# Reading an antibody interface one substitution at a time

A glutamate on the target's first helix sits among the antibody's light-chain loops, held by hydrogen bonds and flanked by an aromatic ring. The target is a nucleotidyltransferase family protein from Enterococcus, and the binder is an antibody Fv, a pair of heavy-chain and light-chain variable domains. All structures and binding changes here are computed predictions, not laboratory observations.

Target sequence: MIYSIEEIQSVIKPVCEAYRIREVYLFGSYARGEADEQSDLDFVVDTVDSKIVSLLDKMAFKNQLENLLDKEIDVILKSSLDNPSNRKRNPFFLKNIQEDMKVIYGAERQVFVN

Starting antibody: VH: QVQLQESGPGLVKPSETLSLTCTVSGFSISGANWHWVRQAPGKGLEWLGVIIAPDSAYYNTPFTSRLTISVDTSKNQFSLKLSSVTAADTAVYYCARTESRALTHWGQGTLVTVSS VL: EIVLTQSPDFQSVTPKEKVTITCRASQSVSGSLHWYQQKPDQSPKLLIKHASTLQSGIPSRFSGSGSGTDFTLTINSLEAEDAATYYCQQNFNVIYTFGQGTKLEIK

Computed backbone of the complex, before any changes:
Amino acid sequence: MIYSIEEIQSVIKPVCEAYRIREVYLFGSYARGEADEQSDLDFVVDTVDSKIVSLLDKMAFKNQLENLLDKEIDVILKSSLDNPSNRKRNPFFLKNIQEDMKVIYGAERQVFVN
Amino acid sequence: QVQLQESGPGLVKPSETLSLTCTVSGFSISGANWHWVRQAPGKGLEWLGVIIAPDSAYYNTPFTSRLTISVDTSKNQFSLKLSSVTAADTAVYYCARTESRALTHWGQGTLVTVSS
Amino acid sequence: EIVLTQSPDFQSVTPKEKVTITCRASQSVSGSLHWYQQKPDQSPKLLIKHASTLQSGIPSRFSGSGSGTDFTLTINSLEAEDAATYYCQQNFNVIYTFGQGTKLEIK
Repeated sequence: MIYSIEEIQSVIKPVCEAYRIREVYLFGSYARGEADEQSDLDFVVDTVDSKIVSLLDKMAFKNQLENLLDKEIDVILKSSLDNPSNRKRNPFFLKNIQEDMKVIYGAERQVFVN
Repeated sequence: QVQLQESGPGLVKPSETLSLTCTVSGFSISGANWHWVRQAPGKGLEWLGVIIAPDSAYYNTPFTSRLTISVDTSKNQFSLKLSSVTAADTAVYYCARTESRALTHWGQGTLVTVSS
Repeated sequence: EIVLTQSPDFQSVTPKEKVTITCRASQSVSGSLHWYQQKPDQSPKLLIKHASTLQSGIPSRFSGSGSGTDFTLTINSLEAEDAATYYCQQNFNVIYTFGQGTKLEIK
């Protein structure tokens, strides 16, 4: 199964709303238009002011999306990308993620749904 | 080997609550998405809602005020409660499970009649 | 709400003929469109998932095509056992809807 970006956006929206997620970015093969049947979904998630406050919360969020999409999902916290120690240790990896990233969910859209 | 079986009263009085249970065997209920679908006699399929582990439920728009779907993990069951029923709620009720977002597993269905 | 409209509502067909059933969505559902077969007094059975992927155990005479708003189920060489009602179903988001159904009878 190879999802379109539009399908991914539509499916994750209510889950992101329930967890009060601020933003989700797609990266990796799906973001580059290079996904195949075996490709995982790769997300960067901005959890500031969200219901994700622990590793268990992150795992529950990840598992709910995996159940819904029936795909392996990698979740990287945006705070991990902004951590100076990670930038120093892995500058090439972080640059590639930032170049691939596409916004697929933003909370400001939810705030004005009325 | 995954099997779903609906159970509950076949007759419900108007204005009361319709209550059904789906018993799941051959698979853990905490590992999938669990749906209710109904079909009025001689009519088409109507999706009611889904429960997604751990406890997120989503309901079809006409049912948001009357429908509750819940899970009992200790019994490997999920349930439907539909309040304030009328004759229009007379239908065969199916429970179902998705794989890859398609409804791959269905119960045999149970007829519920709403009548005085 | 995404409405699915099937055509035709009813068709009487001869064995070995090619049968085409269409499903039109009121807005784009991308590839999130699935097809089910239901025989009298039976539960629905999945035939095609994600517009065109044949479900395991379904005969290869069944195929699906389309994307966006217009979808087609095809039965290339109809067999007597294919007499049933066929439904399309979308889940572009977490809310599912079904088409009204297409009944096929064999002549």

Residues are numbered sequentially along each chain, without an antibody numbering scheme. That glutamate is Glu7, and at the start it hydrogen-bonds to light-chain Gly31 and Ser32 and lies against light-chain Phe92. The heavy-chain loops mainly cover a second stretch of the target, from helical Gln64 to Asp70 in the following loop. Each mutant is made from, and compared with, the best design so far, initially the starting antibody.

Mutant 1. For light-chain p.Ser32Arg, predicted binding heads sharply downward. Ser32, in CDR-L1, hydrogen-bonds to the target's Glu7 through both backbone and side chain, whereas the mutant cannot be placed reliably on the target. Arginine might seem a natural partner for glutamate, but it is probably too long for a spot that serine already reaches.

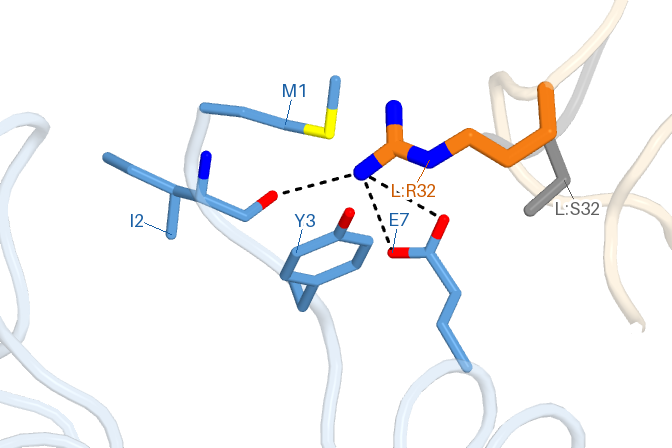
Light-chain p.Ser32Arg, with the old side chain in gray, the new one in orange, and target residues Met1, Ile2, Tyr3 and Glu7 in blue. Each close-up shows one of several predicted models, with close polar atoms joined by dashes; some don't hold up in repeat predictions, and the text doesn't count them.

Mutant 2. Carrying heavy-chain p.Asn33His, the antibody is predicted to bind far worse than the best design so far. Asn33, in CDR-H1, hydrogen-bonds to the backbone of the target's Asn67, and with histidine no convincing complex emerges. A rigid ring may be unable to put its polar atoms where the small amide does.

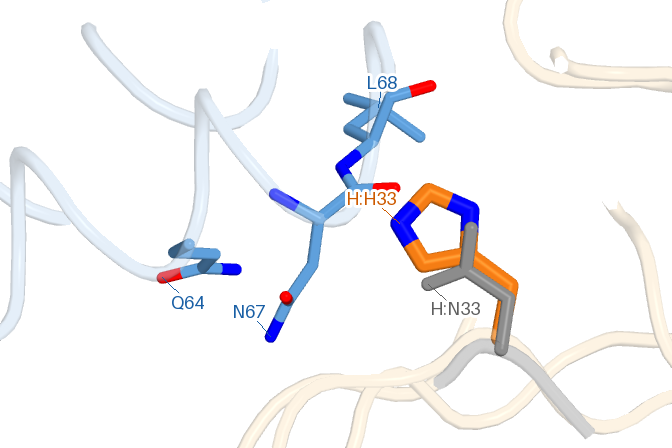
Heavy-chain p.Asn33His, laid onto the earlier design's pose, with target Gln64, Asn67 and Leu68.

Mutant 3. Modelled binding after heavy-chain p.Arg101Tyr is much weaker. Arg101, in CDR-H3, rests against the target's Tyr3 and Val11, a reminder that arginine can pack as well as carry charge. The tyrosine mutant has no dependable bound arrangement, suggesting that a ring cannot replace arginine's reach or charged tip.

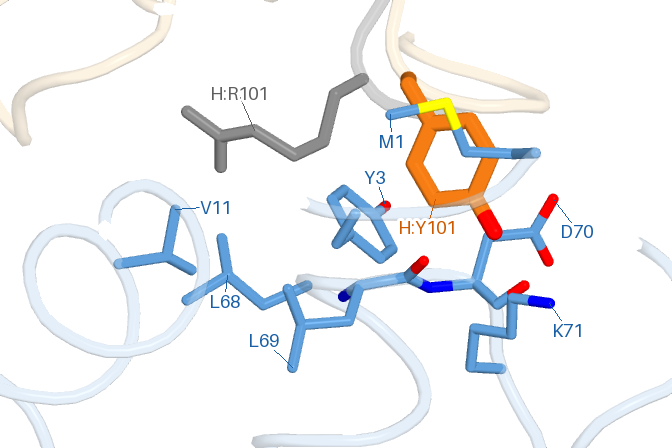
Heavy-chain p.Arg101Tyr, laid onto the earlier design's pose, with target residues including Tyr3, Val11, Leu68 and Asp70.

Mutant 4. Heavy-chain p.Ser100Arg is likely a wash for predicted binding. Ser100, in CDR-H3, hydrogen-bonds to the target's Asp70 through backbone and side chain, and arginine keeps only the backbone bond. The hydroxyl appears dispensable, and a positive charge near the aspartate brings no evident benefit. Serine stays.

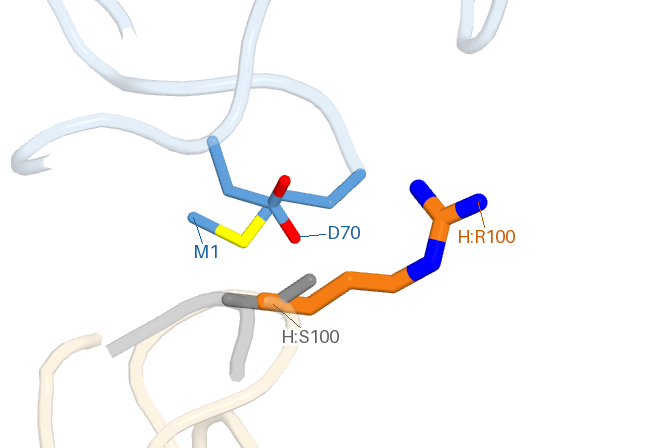
Heavy-chain p.Ser100Arg beside target Met1 and Asp70.

Mutant 5. Against the target, the light-chain p.Asn93Thr mutant is predicted to perform far worse. Asn93, in CDR-L3, leans on the target's Ser10, while threonine leaves the antibody's placement uncertain. Threonine branches close to the backbone and might distort the loop, but the modest original contact hardly explains so large a loss.

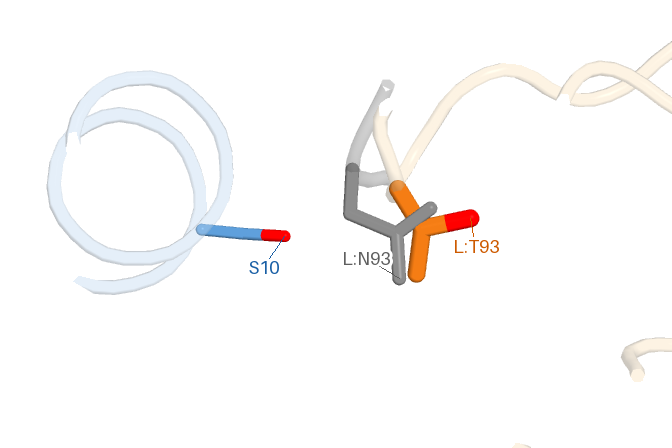
Light-chain p.Asn93Thr beside target Ser10.

Mutant 6. The light-chain p.Phe92Tyr substitution severely compromises predicted affinity. Phe92, in CDR-L3, lies across the target's Glu6, Glu7 and Ser10, and its backbone hydrogen-bonds to Ser10. Tyrosine adds only a hydroxyl, yet no trustworthy complex results, so the fit around this ring may be exacting.

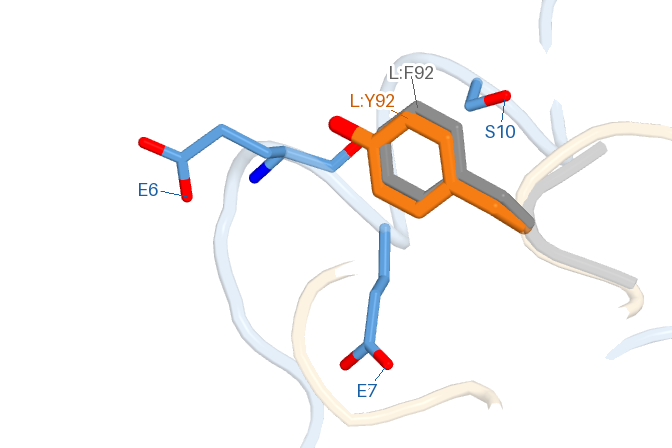
Light-chain p.Phe92Tyr, laid onto the earlier design's pose, with target Glu6, Glu7 and Ser10.

Mutant 7. With light-chain p.Phe92Leu, the direction of computed binding is steeply downward. Phenylalanine's packing on the target's Glu6, Glu7 and Ser10 gives way to an unsettled binding mode. Leucine is also hydrophobic, so the ring's flat shape probably matters too. The starting antibody remains the best design so far.

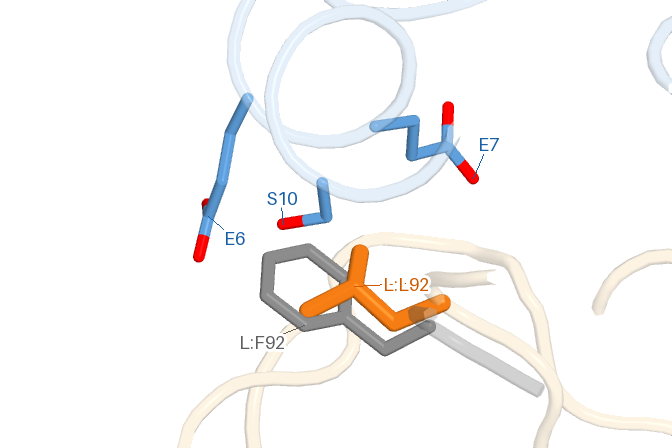
Light-chain p.Phe92Leu beside target Glu6, Glu7 and Ser10.

Mutant 8. Carrying light-chain p.Asn91Gly, the antibody is predicted to bind far better, and it becomes the best design so far. Asn91, in CDR-L3, has no consistent target contact, and glycine only grazes the target's Glu7 and Val11. Elsewhere, the heavy-chain Ser30 backbone gains a hydrogen bond to target Asn67. Backbone bonds from heavy-chain Ser100 to target Asp70 and from light-chain Ser32 to Glu7 disappear, as does light-chain Ser30's packing on Glu7. These contacts do not explain the gain. Removing the side chain may relieve crowding or let the loop relax.

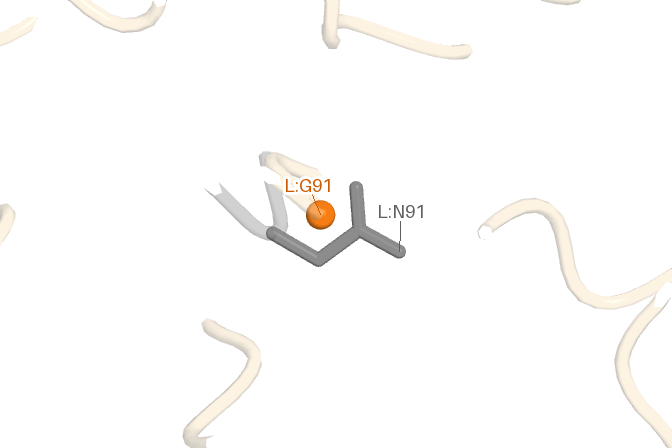
Light-chain p.Asn91Gly, with no target residue close enough to be drawn.

Mutant 9. Predicted binding after light-chain p.Gly31Ser is on par with that of the best design so far. In this background, neither glycine nor serine at this CDR-L1 position keeps hold of the target. Heavy-chain Ser100 regains its backbone bond to target Asp70 without apparent benefit, and glycine stays.

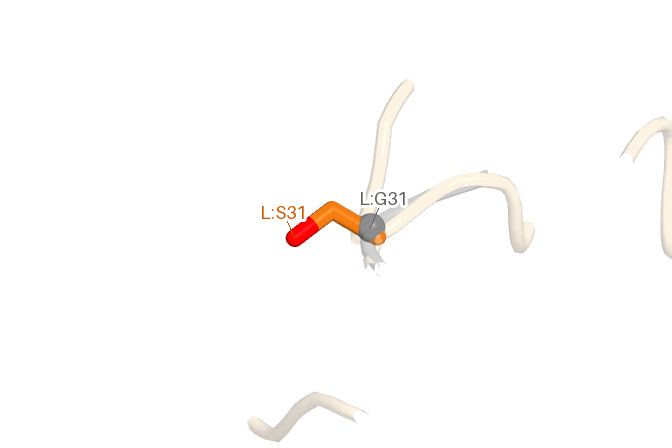
Light-chain p.Gly31Ser, with no target residue near enough to appear.

Mutant 10. Light-chain p.Phe92Glu is likely a major setback for modelled binding. The ring that covers the target's Glu6, Glu7 and Ser10 is gone, and no credible bound position is found. The target's glutamates may repel the new charge, but uncharged tyrosine and leucine also fare badly, so losing phenylalanine's particular fit is the simpler inference.

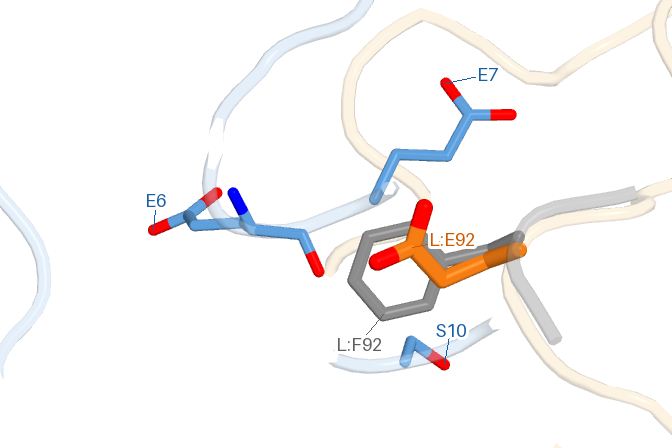
Light-chain p.Phe92Glu, laid onto the earlier design's pose, with target Glu6, Glu7 and Ser10.

Mutant 11. Against the target, the heavy-chain p.Asn33Gln mutant is expected to perform worse. Glutamine keeps the hydrogen bond to the backbone of target Asn67, adds one to that of Leu68, and presses against both residues. Heavy-chain Ser100 also recovers its backbone bond to target Asp70. Extra contacts evidently guarantee nothing, and together with histidine, this suggests that the position suits asparagine's compact size.

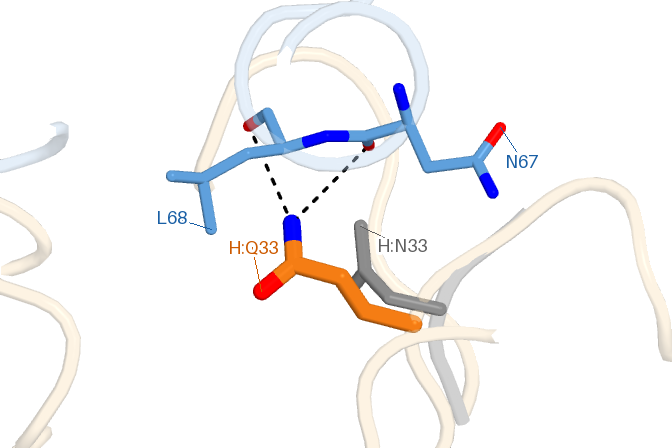
Heavy-chain p.Asn33Gln beside target Asn67 and Leu68.

Mutant 12. The heavy-chain p.Ala53Ser substitution boosts predicted affinity and joins light-chain p.Asn91Gly in the best design so far. Ala53, in CDR-H2, merely brushes the target's Asn67, whereas serine sits against target Gln64 and hydrogen-bonds to it. The hydroxyl plausibly helps by giving that amide a partner while adding little bulk.

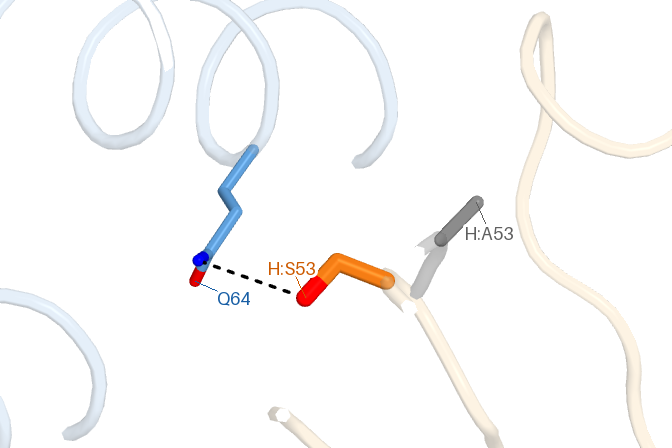
Heavy-chain p.Ala53Ser beside target Gln64.

Mutant 13. For heavy-chain p.Glu99Thr, predicted binding moves in no clear direction. Both side chains at this CDR-H3 position make only glancing contact with the target's Asp70. Removing a negative charge near an aspartate can help, but this pair probably interacts too little for it to matter. Glutamate stays.

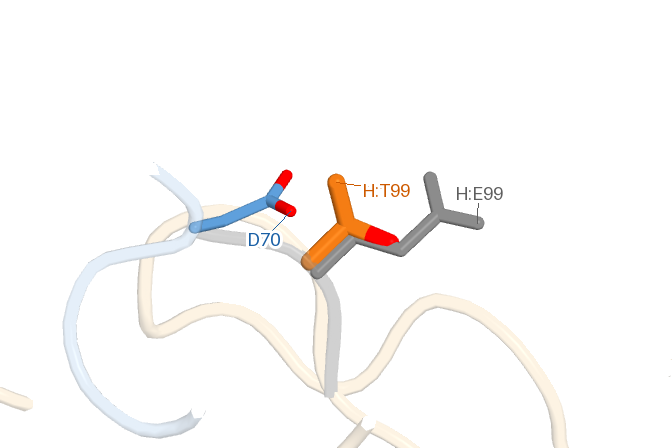
Heavy-chain p.Glu99Thr beside target Asp70.

Mutant 14. Carrying heavy-chain p.Ser56His, the antibody is predicted to bind worse. Ser56, in CDR-H2, hydrogen-bonds to the target's Gln64, but histidine rests on target Ala18 and the antibody shifts. Heavy-chain Ile52 leaves Gln64 and picks up target Pro14 and Ala18. Heavy-chain Ser30 and Asn33 lose their bonds to target Asn67, with Asn33 turning to Gln64. The larger ring seems to force a less favorable seating.

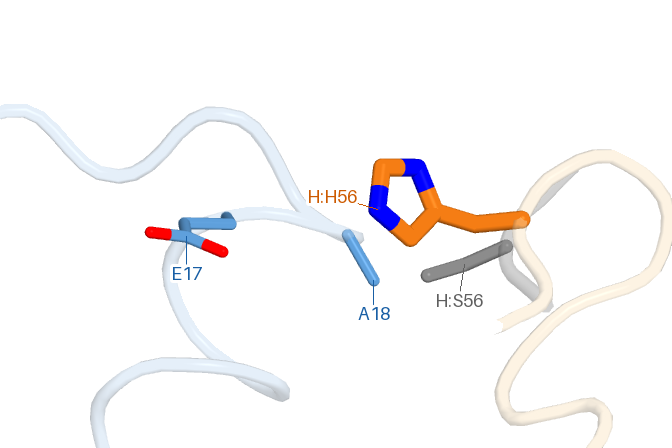
Heavy-chain p.Ser56His, with the old binder laid onto the new pose, beside target Glu17 and Ala18.

Mutant 15. Computed binding after heavy-chain p.Ser56Thr roughly matches that of the best design so far. Threonine preserves the hydrogen bond to the target's Gln64 and adds packing there. Light-chain Val94 gains contact with target Leu68, while heavy-chain Ser30 loses its backbone bond to target Asn67. Either small hydroxyl side chain appears to serve, and serine is retained.

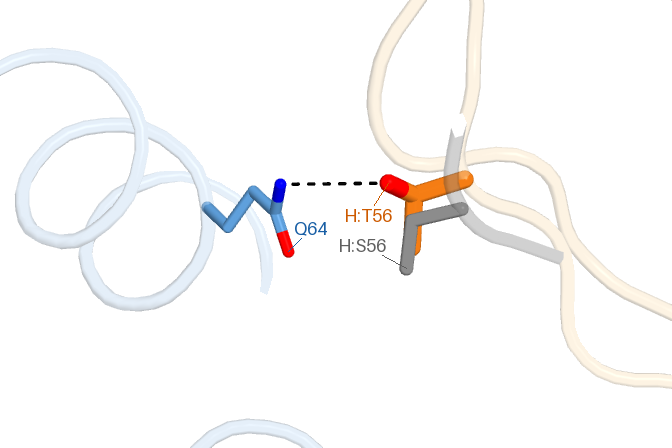
Heavy-chain p.Ser56Thr beside target Gln64.

Mutant 16. Heavy-chain p.Arg101Lys is predicted to be a large setback. By now Arg101 both lies against the target's Tyr3 and Val11 and hydrogen-bonds to the backbone of its Leu68. Lysine keeps the charge but yields no well-defined complex. As with tyrosine, the missing feature may be arginine's flat, hydrogen-bonding guanidinium group at the end of a long chain.

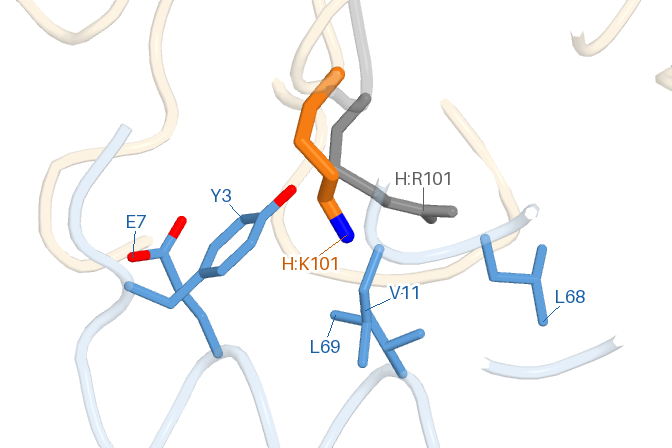
Heavy-chain p.Arg101Lys among target Tyr3, Glu7, Val11, Leu68 and Leu69.

Mutant 17. Against the target, the heavy-chain p.Ile52Leu mutant is predicted to perform worse. Both isomers, in CDR-H2, nestle against the target's Gln64 and Leu68, and leucine even adds a backbone hydrogen bond to target Asn67. The contacts do not account for the decline, though isoleucine's branching may better support the loop's shape.

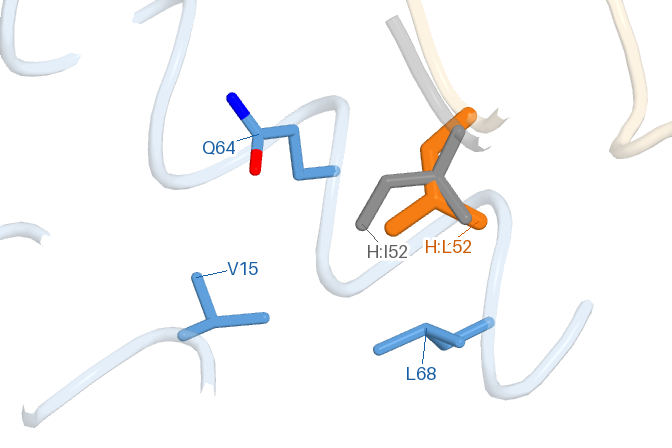
Heavy-chain p.Ile52Leu beside target Val15, Gln64 and Leu68.

The best design overall is mutant 12, which carries light-chain p.Asn91Gly + heavy-chain p.Ala53Ser. It is predicted to bind far better than the starting antibody, with moderate confidence in the modelled interface.

Final antibody: VH: QVQLQESGPGLVKPSETLSLTCTVSGFSISGANWHWVRQAPGKGLEWLGVIISPDSAYYNTPFTSRLTISVDTSKNQFSLKLSSVTAADTAVYYCARTESRALTHWGQGTLVTVSS VL: EIVLTQSPDFQSVTPKEKVTITCRASQSVSGSLHWYQQKPDQSPKLLIKHASTLQSGIPSRFSGSGSGTDFTLTINSLEAEDAATYYCQQGFNVIYTFGQGTKLEIK

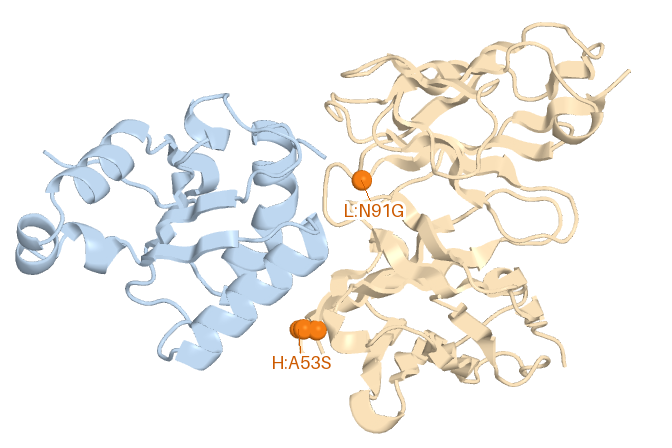
The whole final complex, with the target in pale blue, the antibody in pale orange, and side chains that differ from the start as orange spheres.

Along the target's first helix, the predictions favor light-chain Phe92 across Glu6, Glu7 and Ser10, small polar light-chain Ser32 at Glu7, and glycine at light-chain position 91. Heavy-chain Arg101 links target Tyr3 and Val11 to the backbone of Leu68. Along the helix bearing Gln64, Asn67 and Leu68, they favor compact heavy-chain residues: Asn33 for the target's backbone, Ile52 for packing, and hydroxyls at positions 53 and 56 for Gln64.

The predictions discourage bulkier replacements at light-chain Ser32 and heavy-chain Asn33, histidine at heavy-chain position 56, and threonine at light-chain position 93. They offer no reward for the charge changes tried near target Asp70. They also warn against treating similar side chains as interchangeable, preferring phenylalanine to tyrosine at light-chain 92, arginine to lysine at heavy-chain 101, and isoleucine to leucine at heavy-chain 52.